# Substitutions in a minibinder against a Bacteroidota LysM domain-containing protein

A single glutamate, set in a loop, is the only charged side chain in the site considered here, a patch of polar and hydrophobic residues on a LysM domain-containing protein from Bacteroidota.

The target sequence, which may be one domain of the protein, is: MKINQFFKTNALAIAAIIFAGTTMSFKLAEKKAAPQDFYYNSSDISPNAFHNVANWNTTMPTDCSTEEPVRPCKVTVPEGSTLSSVLGSKTNSQVLAISQGYRPAP

The starting design is a helical minibinder of 90 residues: SAEALVKPRPSPTPAEREMFEMTVLYYRALRRQGRDTPEAVRQSALDLIEMFLEGAIAEDERRAAFEVLREAMRQGALTREQNAFVQALQ

Backbone model:
Amino acid sequence: MKINQFFKTNALAIAAIIFAGTTMSFKLAEKKAAPQDFYYNSSDISPNAFHNVANWNTTMPTDCSTEEPVRPCKVTVPEGSTLSSVLGSKTNSQVLAISQGYRPAP
Amino acid sequence: SAEALVKPRPSPTPAEREMFEMTVLYYRALRRQGRDTPEAVRQSALDLIEMFLEGAIAEDERRAAFEVLREAMRQGALTREQNAFVQALQ
């Protein structure tokens, strides 16, 4: 009984963080066309910084690599979708998981 | 027990394994650079707790998961209830 109440309380709080992959797949399925690339061009690595669209633009950085997943490098947004919808409320790890390449610590 | 509340599944999907791996790798990258703040570690730990609840963490992934979860407890980044859940899973 008490464990079920614990999970209900904590599961709701934790569930608010969930399933970036499912949301992204759903949004991608709604739109078709050539991808638009966006690059993370901020030194902000604080929690939730990576889903903040203000930290992204279309300028390709020169330091992207496949090493050290500290910051994302590139996210591809399908034509007709938006960066905001692709990023959603994903945690930093969730954005990194959909990122192509990474940038070193600022 | 907390394990009885974890959703039973035969194994994580490839996408679930990738999400788990990235969660741990991101934490380790931050720790290497001294940027594993309580707020950052909390976010990683909550992602892992959700993966546990969904049955998305395989037996061979538990050691790495607890590396993150124990650090979150050590830093005081989790609630009393979340700490109790993690301790019961161990």

All structures and effects on binding described here are computed, not measured. Each variant is compared with the working design, the best one up to that point, and every substitution is in the binder. The starting design fills that role first, although it cannot be placed reliably on the target.

Variant 1. Leu30 to Ala, in the binder's second helix, gives a poorer predicted binder. The substitution removes most of a hydrophobic side chain, but neither version has a dependable position on the target, so no particular contact accounts for the loss.

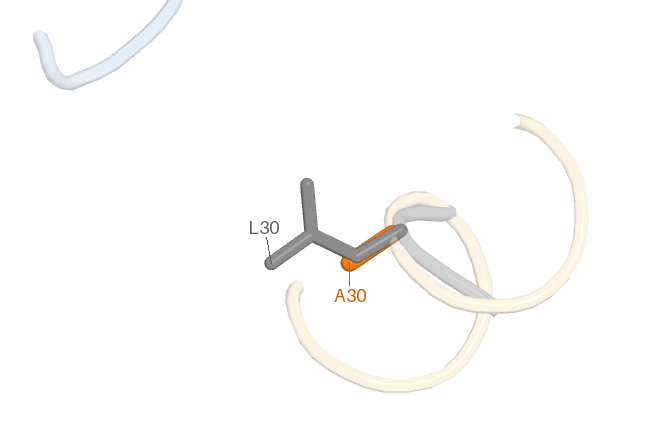
Leu30 to Ala, with the old binder laid onto the new pose, the old side chain gray and the new one orange; target residues, blue in close-ups, are too distant to appear. Throughout, dashed lines are the polar contacts of just the one model drawn; the text goes by what most predictions agree on, which may be fewer bonds.

Variant 2. Met22 to Leu and Leu25 to Phe, both in helix 2, together weaken predicted binding. One adds a branch and the other an aromatic ring. The complex remains uncertain, and their effects cannot be separated.

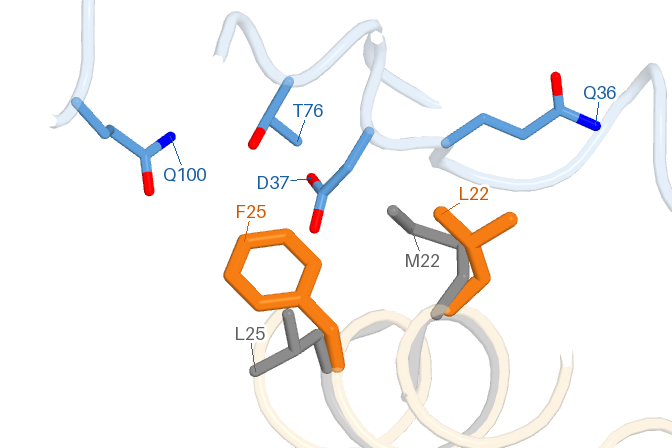
Met22 to Leu and Leu25 to Phe, with the old binder laid onto the new pose near target Gln36, Asp37, Thr76 and Gln100.

Variant 3. With Glu39 to Met and Leu53 to Tyr, both in helix 3, predicted affinity is lower. The pair removes a negative charge and adds aromatic bulk, but there is no trustworthy interface from which to explain the result.

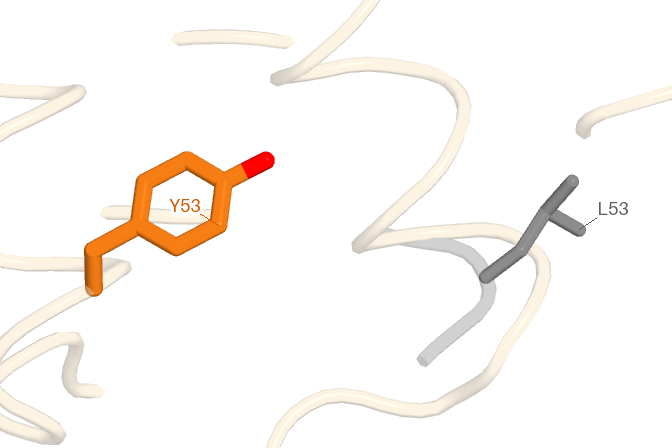
Leu53 to Tyr, with the old binder laid onto the new pose and no target residue near enough to draw.

Variant 4. Tyr26 to His, in helix 2, is predicted to bind worse. The ring becomes smaller and more polar, although what either ring meets on the target is unresolved.

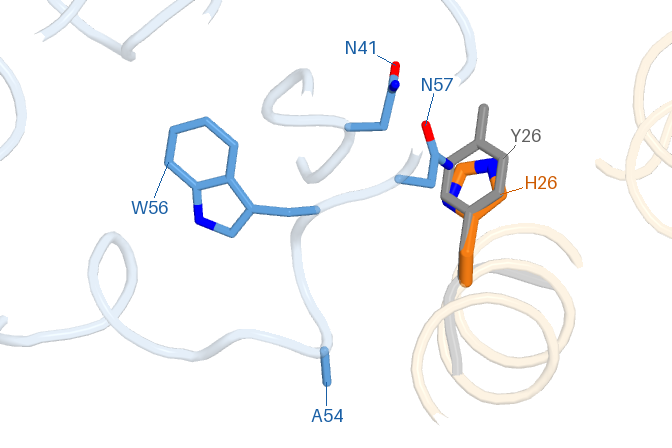
Tyr26 to His, with the old binder overlaid on the new pose beside target Asn41, Ala54, Trp56 and Asn57.

Variant 5. Tyr26 to Met also lowers predicted affinity, again without a settled placement. The starting sequence seems to prefer tyrosine to either a smaller ring or a flexible chain here, and it remains the working design.

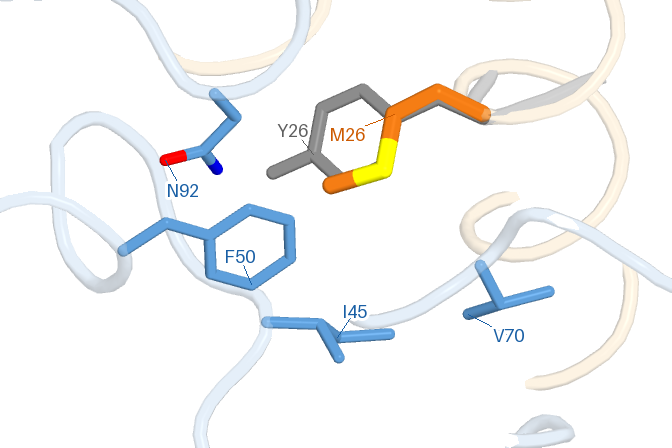
Tyr26 to Met, with the old binder overlaid on the new pose beside target Ile45, Phe50, Val70 and Asn92.

Variant 6. Glu18 to Arg, in helix 2, makes predicted binding far stronger. The binder now takes a well-defined position, in which Arg18 hydrogen-bonds to the backbone of target Ala97 and Ser99, rests against Ala97 and forms another hydrogen bond with target Tyr102. Arginine can donate hydrogen bonds to backbone carbonyls, whereas glutamate cannot, which plausibly explains how it anchors the helix. The substitution is carried forward.

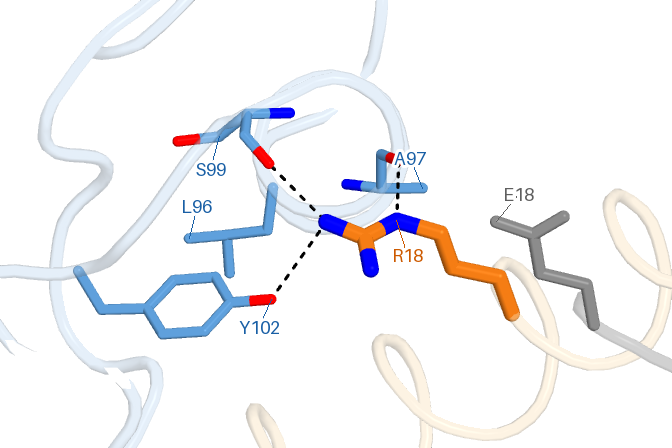
Glu18 to Arg, with target Leu96, Ala97, Ser99 and Tyr102.

Variant 7. Leu30 to Glu gives a much poorer predicted binder. Leu30 only grazes target Ile45, yet with glutamate the defined placement is lost. Since alanine was also unfavorable, leucine may support the binder's own fold or a nonpolar edge of the interface; its light target contact does not explain so large an effect.

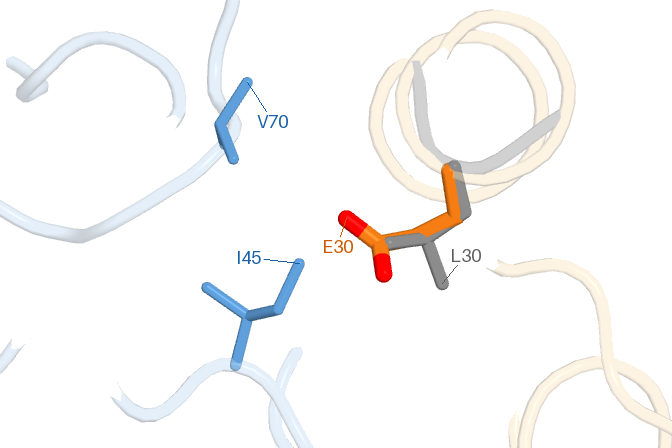
Leu30 to Glu, laid onto the earlier design's pose near target Ile45 and Val70.

Variant 8. Asp47 to Leu, in helix 3, sharply lowers predicted affinity. Asp47 lies against target Thr91 and hydrogen-bonds to it, while the leucine variant has no reliable docking position. Leucine's side chain cannot accept a hydrogen bond, so it probably leaves this polar part of the target without a partner.

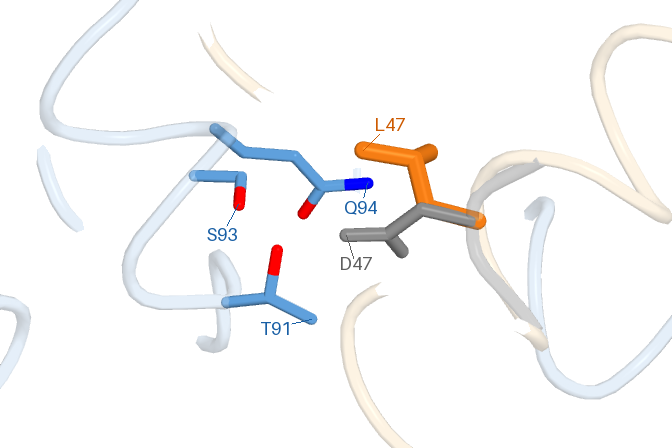
Asp47 to Leu, laid onto the earlier design's pose near target Thr91, Ser93 and Gln94.

Variant 9. With Gln43 to Asn and Leu53 to Glu, both in helix 3, predicted binding is far weaker. In the working design, Gln43 hydrogen-bonds to target Asn48 and touches Thr91, and Leu53 meets target Ile18. The variant cannot be placed with confidence. The shorter amide may fall short of its partner, or the new charge may spoil a hydrophobic contact, but neither is tested alone.

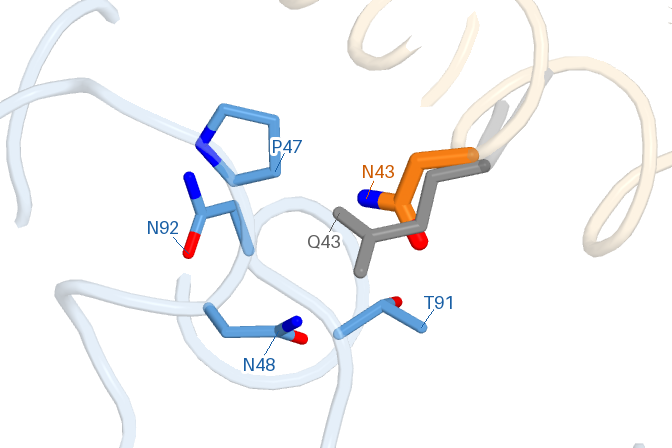
Gln43 to Asn, laid onto the earlier design's pose near target Pro47, Asn48, Thr91 and Asn92.

Variant 10. Gln33 to Ser, at the end of helix 2, leaves predicted affinity essentially unchanged. Glutamine only brushes target Ile45, Val70 and Ala105, and serine makes no lasting contact. Binder Met19 also loses touch with target Ser93. Glutamine apparently contributes little here, and the working design stays as it is.

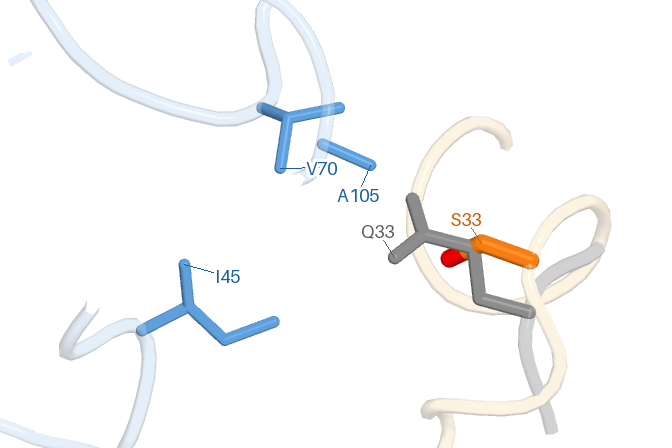
Gln33 to Ser, with target Ile45, Val70 and Ala105.

Variant 11. Arg32 to Tyr in helix 2, combined with Ala84 to Val in helix 5, is predicted to bind much worse. Arg32 forms a salt bridge with target Glu68, the site's lone glutamate, whereas Ala84 makes only a glancing contact with target Phe6. Neither replacement engages the target consistently, and the binder moves. Loss of the charge pair is the likelier cause, although an effect of the valine cannot be excluded.

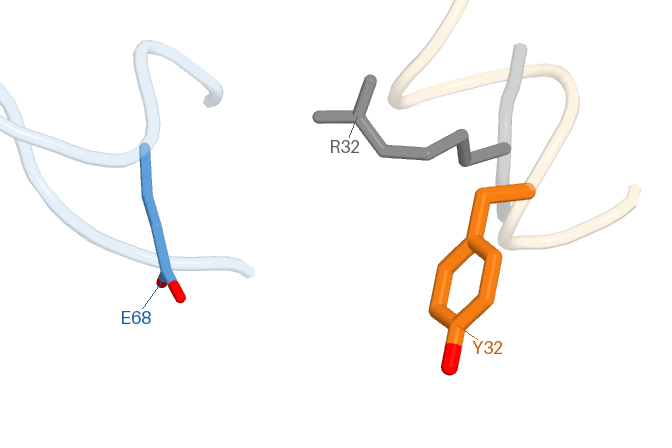
Arg32 to Tyr, with target Glu68.

Variant 12. Met22 to Leu, this time alone, weakens predicted binding. Both side chains sit against target Pro69, Leu96, Ala97 and Tyr102, but the binder settles differently. Its Leu30 closes on target Ile45, while Arg18 loses its packing against target Ala97 and Glu39 parts from target Pro47. Unbranched, flexible methionine may fit this hydrophobic patch better than leucine, a reading consistent with variant 2.

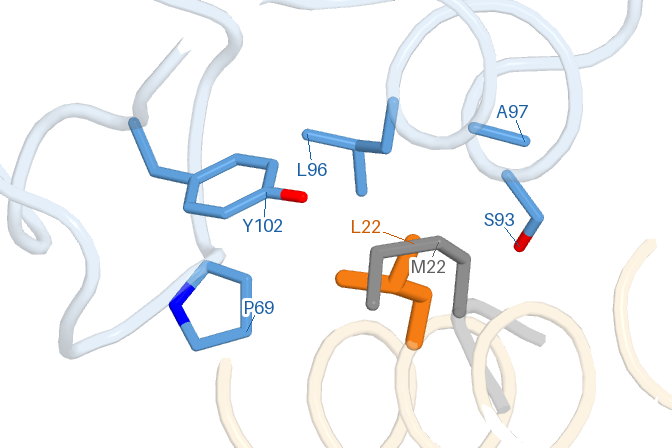
Met22 to Leu, with target Pro69, Ser93, Leu96, Ala97 and Tyr102.

Variant 13. Arg35 to Met, in the loop after helix 2, makes predicted affinity far lower. Arg35 lies along target Ile45, and with methionine the complex is no longer well defined. Methionine could supply similar nonpolar contact, so the loss may instead reflect arginine's charge or its capacity for hydrogen bonding.

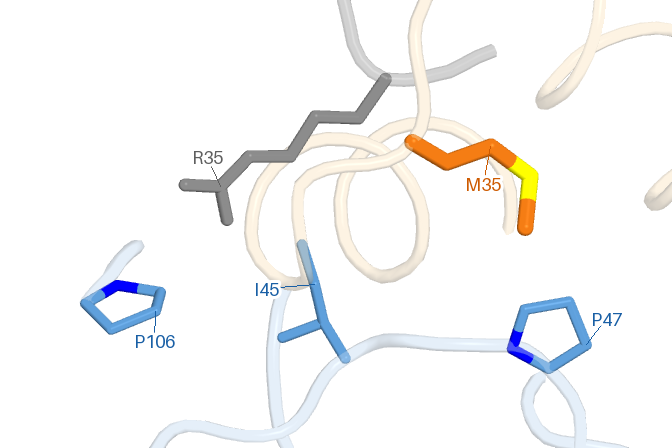
Arg35 to Met, laid onto the earlier design's pose near target Ile45, Pro47 and Pro106.

Variant 14. Asp47 to Glu is predicted to bind about equally well. Glutamate preserves both the hydrogen bond and the close contact with target Thr91, and binder Leu30 gains contact with target Ile45. Set beside the leucine result, this suggests that the carboxylate matters more than the length of its side chain. The working design retains Asp47.

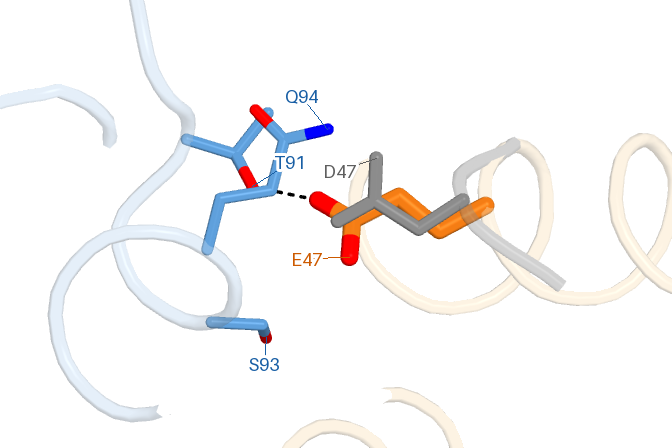
Asp47 to Glu, with target Thr91, Ser93 and Gln94.

Variant 15. Gln33 to Arg gives a far better predicted binder. Where glutamine scarcely reached the target, arginine forms a salt bridge with Glu68 and lies against Val70 and Ala105. Its long aliphatic stem and charged tip suit a surface where an acid adjoins nonpolar residues, and either feature could underlie the gain. Arg33 joins Arg18 in the working design.

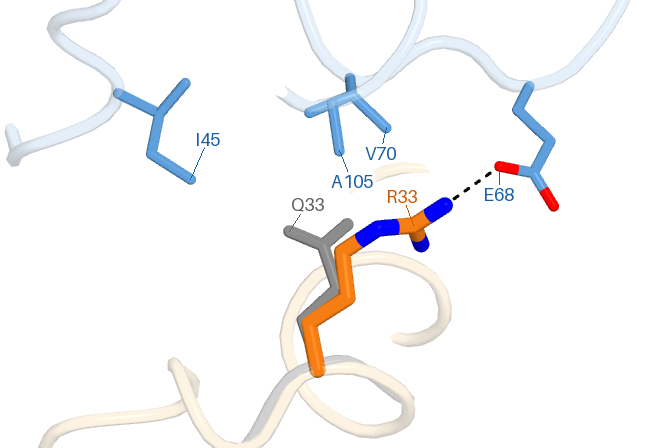
Gln33 to Arg, with target Ile45, Glu68, Val70 and Ala105.

Variant 16. With Met19 to His and Tyr26 to His, both in helix 2, predicted affinity is higher. His19 keeps methionine's contacts with target Ser93 and Gln94 and adds a hydrogen bond to Ser93. Tyr26 hydrogen-bonds to target Asn92 and the Ile45 backbone; His26 bonds instead to the Pro69 backbone, stays against Phe50 and Leu96, and exchanges contact with Asn92 for Val70. Nearby, binder Thr23 gains a hydrogen bond to target Ser93, Ala29 meets target Glu68, and Leu25 leaves target Pro69. His26 alone was unfavorable in the starting design, so the gain may come from His19, from the pair, or from His26 acting differently in an anchored helix. Both substitutions are carried forward.

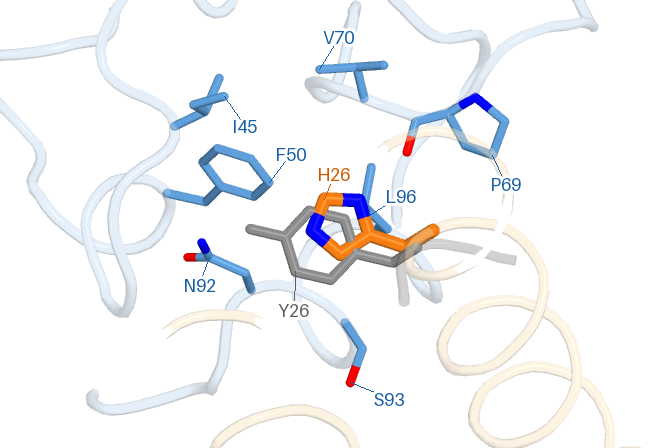
Tyr26 to His, with target Ile45, Phe50, Pro69, Val70, Asn92, Ser93 and Leu96.

Variant 17. Arg33 to Trp leaves predicted binding about the same. Tryptophan gives up the salt bridge with target Glu68 but keeps the contact with Ala105. A positive charge therefore seems dispensable here when a large side chain reaches that nonpolar surface, which glutamine and serine did not do effectively. The working design keeps Arg33.

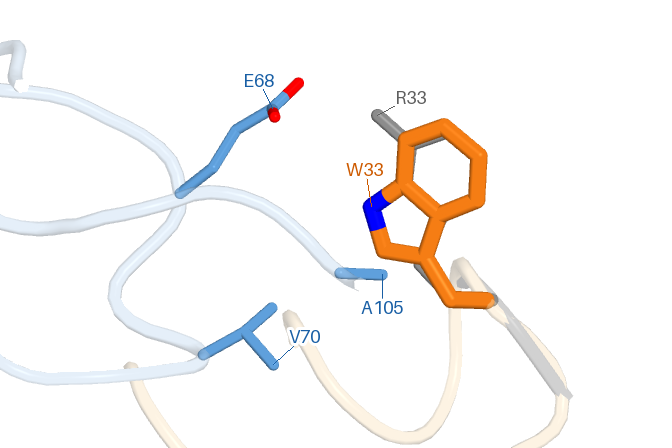
Arg33 to Trp, with target Glu68, Val70 and Ala105.

The best design overall is variant 16, which carries Glu18 to Arg, Met19 to His, Tyr26 to His and Gln33 to Arg. It is predicted to bind far better than the starting design, and its interface is modelled with confidence.

Its sequence is: SAEALVKPRPSPTPAERRHFEMTVLHYRALRRRGRDTPEAVRQSALDLIEMFLEGAIAEDERRAAFEVLREAMRQGALTREQNAFVQALQ

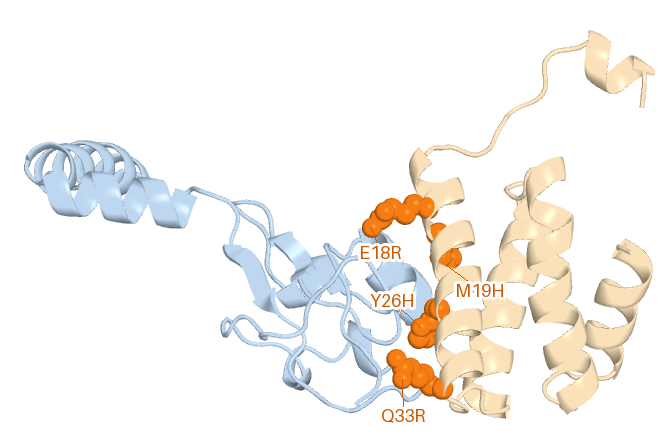
The whole final complex, with the target pale blue, the binder pale orange and the side chains that differ from the start as orange spheres.

Against this target, the predictions favor an interface built from binder helices 2 and 3 and the loop between them. The clearest preferences are arginine at position 18, to hydrogen-bond with target Tyr102 and the backbone of Ala97 and Ser99, and a large residue at 33, arginine or tryptophan, to reach target Ala105. Between them, flexible methionine at 22 suits the hydrophobic patch around target Leu96. Histidines at 19 and 26 are favored as a pair, facing target Ser93 and Phe50 respectively. Arginine is preferred at 35, beside target Ile45, and a carboxylate of either length at 47, opposite target Thr91. Arg32, paired with target Glu68, and Gln43, bonded to target Asn48, also appear worth keeping, although that evidence comes from double substitutions.

The predictions disfavor glutamate at binder position 18, branched leucine at 22, and alanine or glutamate in place of Leu30. They also weigh against exchanging the charged side chains at 35 and 47 for hydrophobic ones: this partly polar site appears to reward specific hydrogen-bonding partners alongside close nonpolar fit.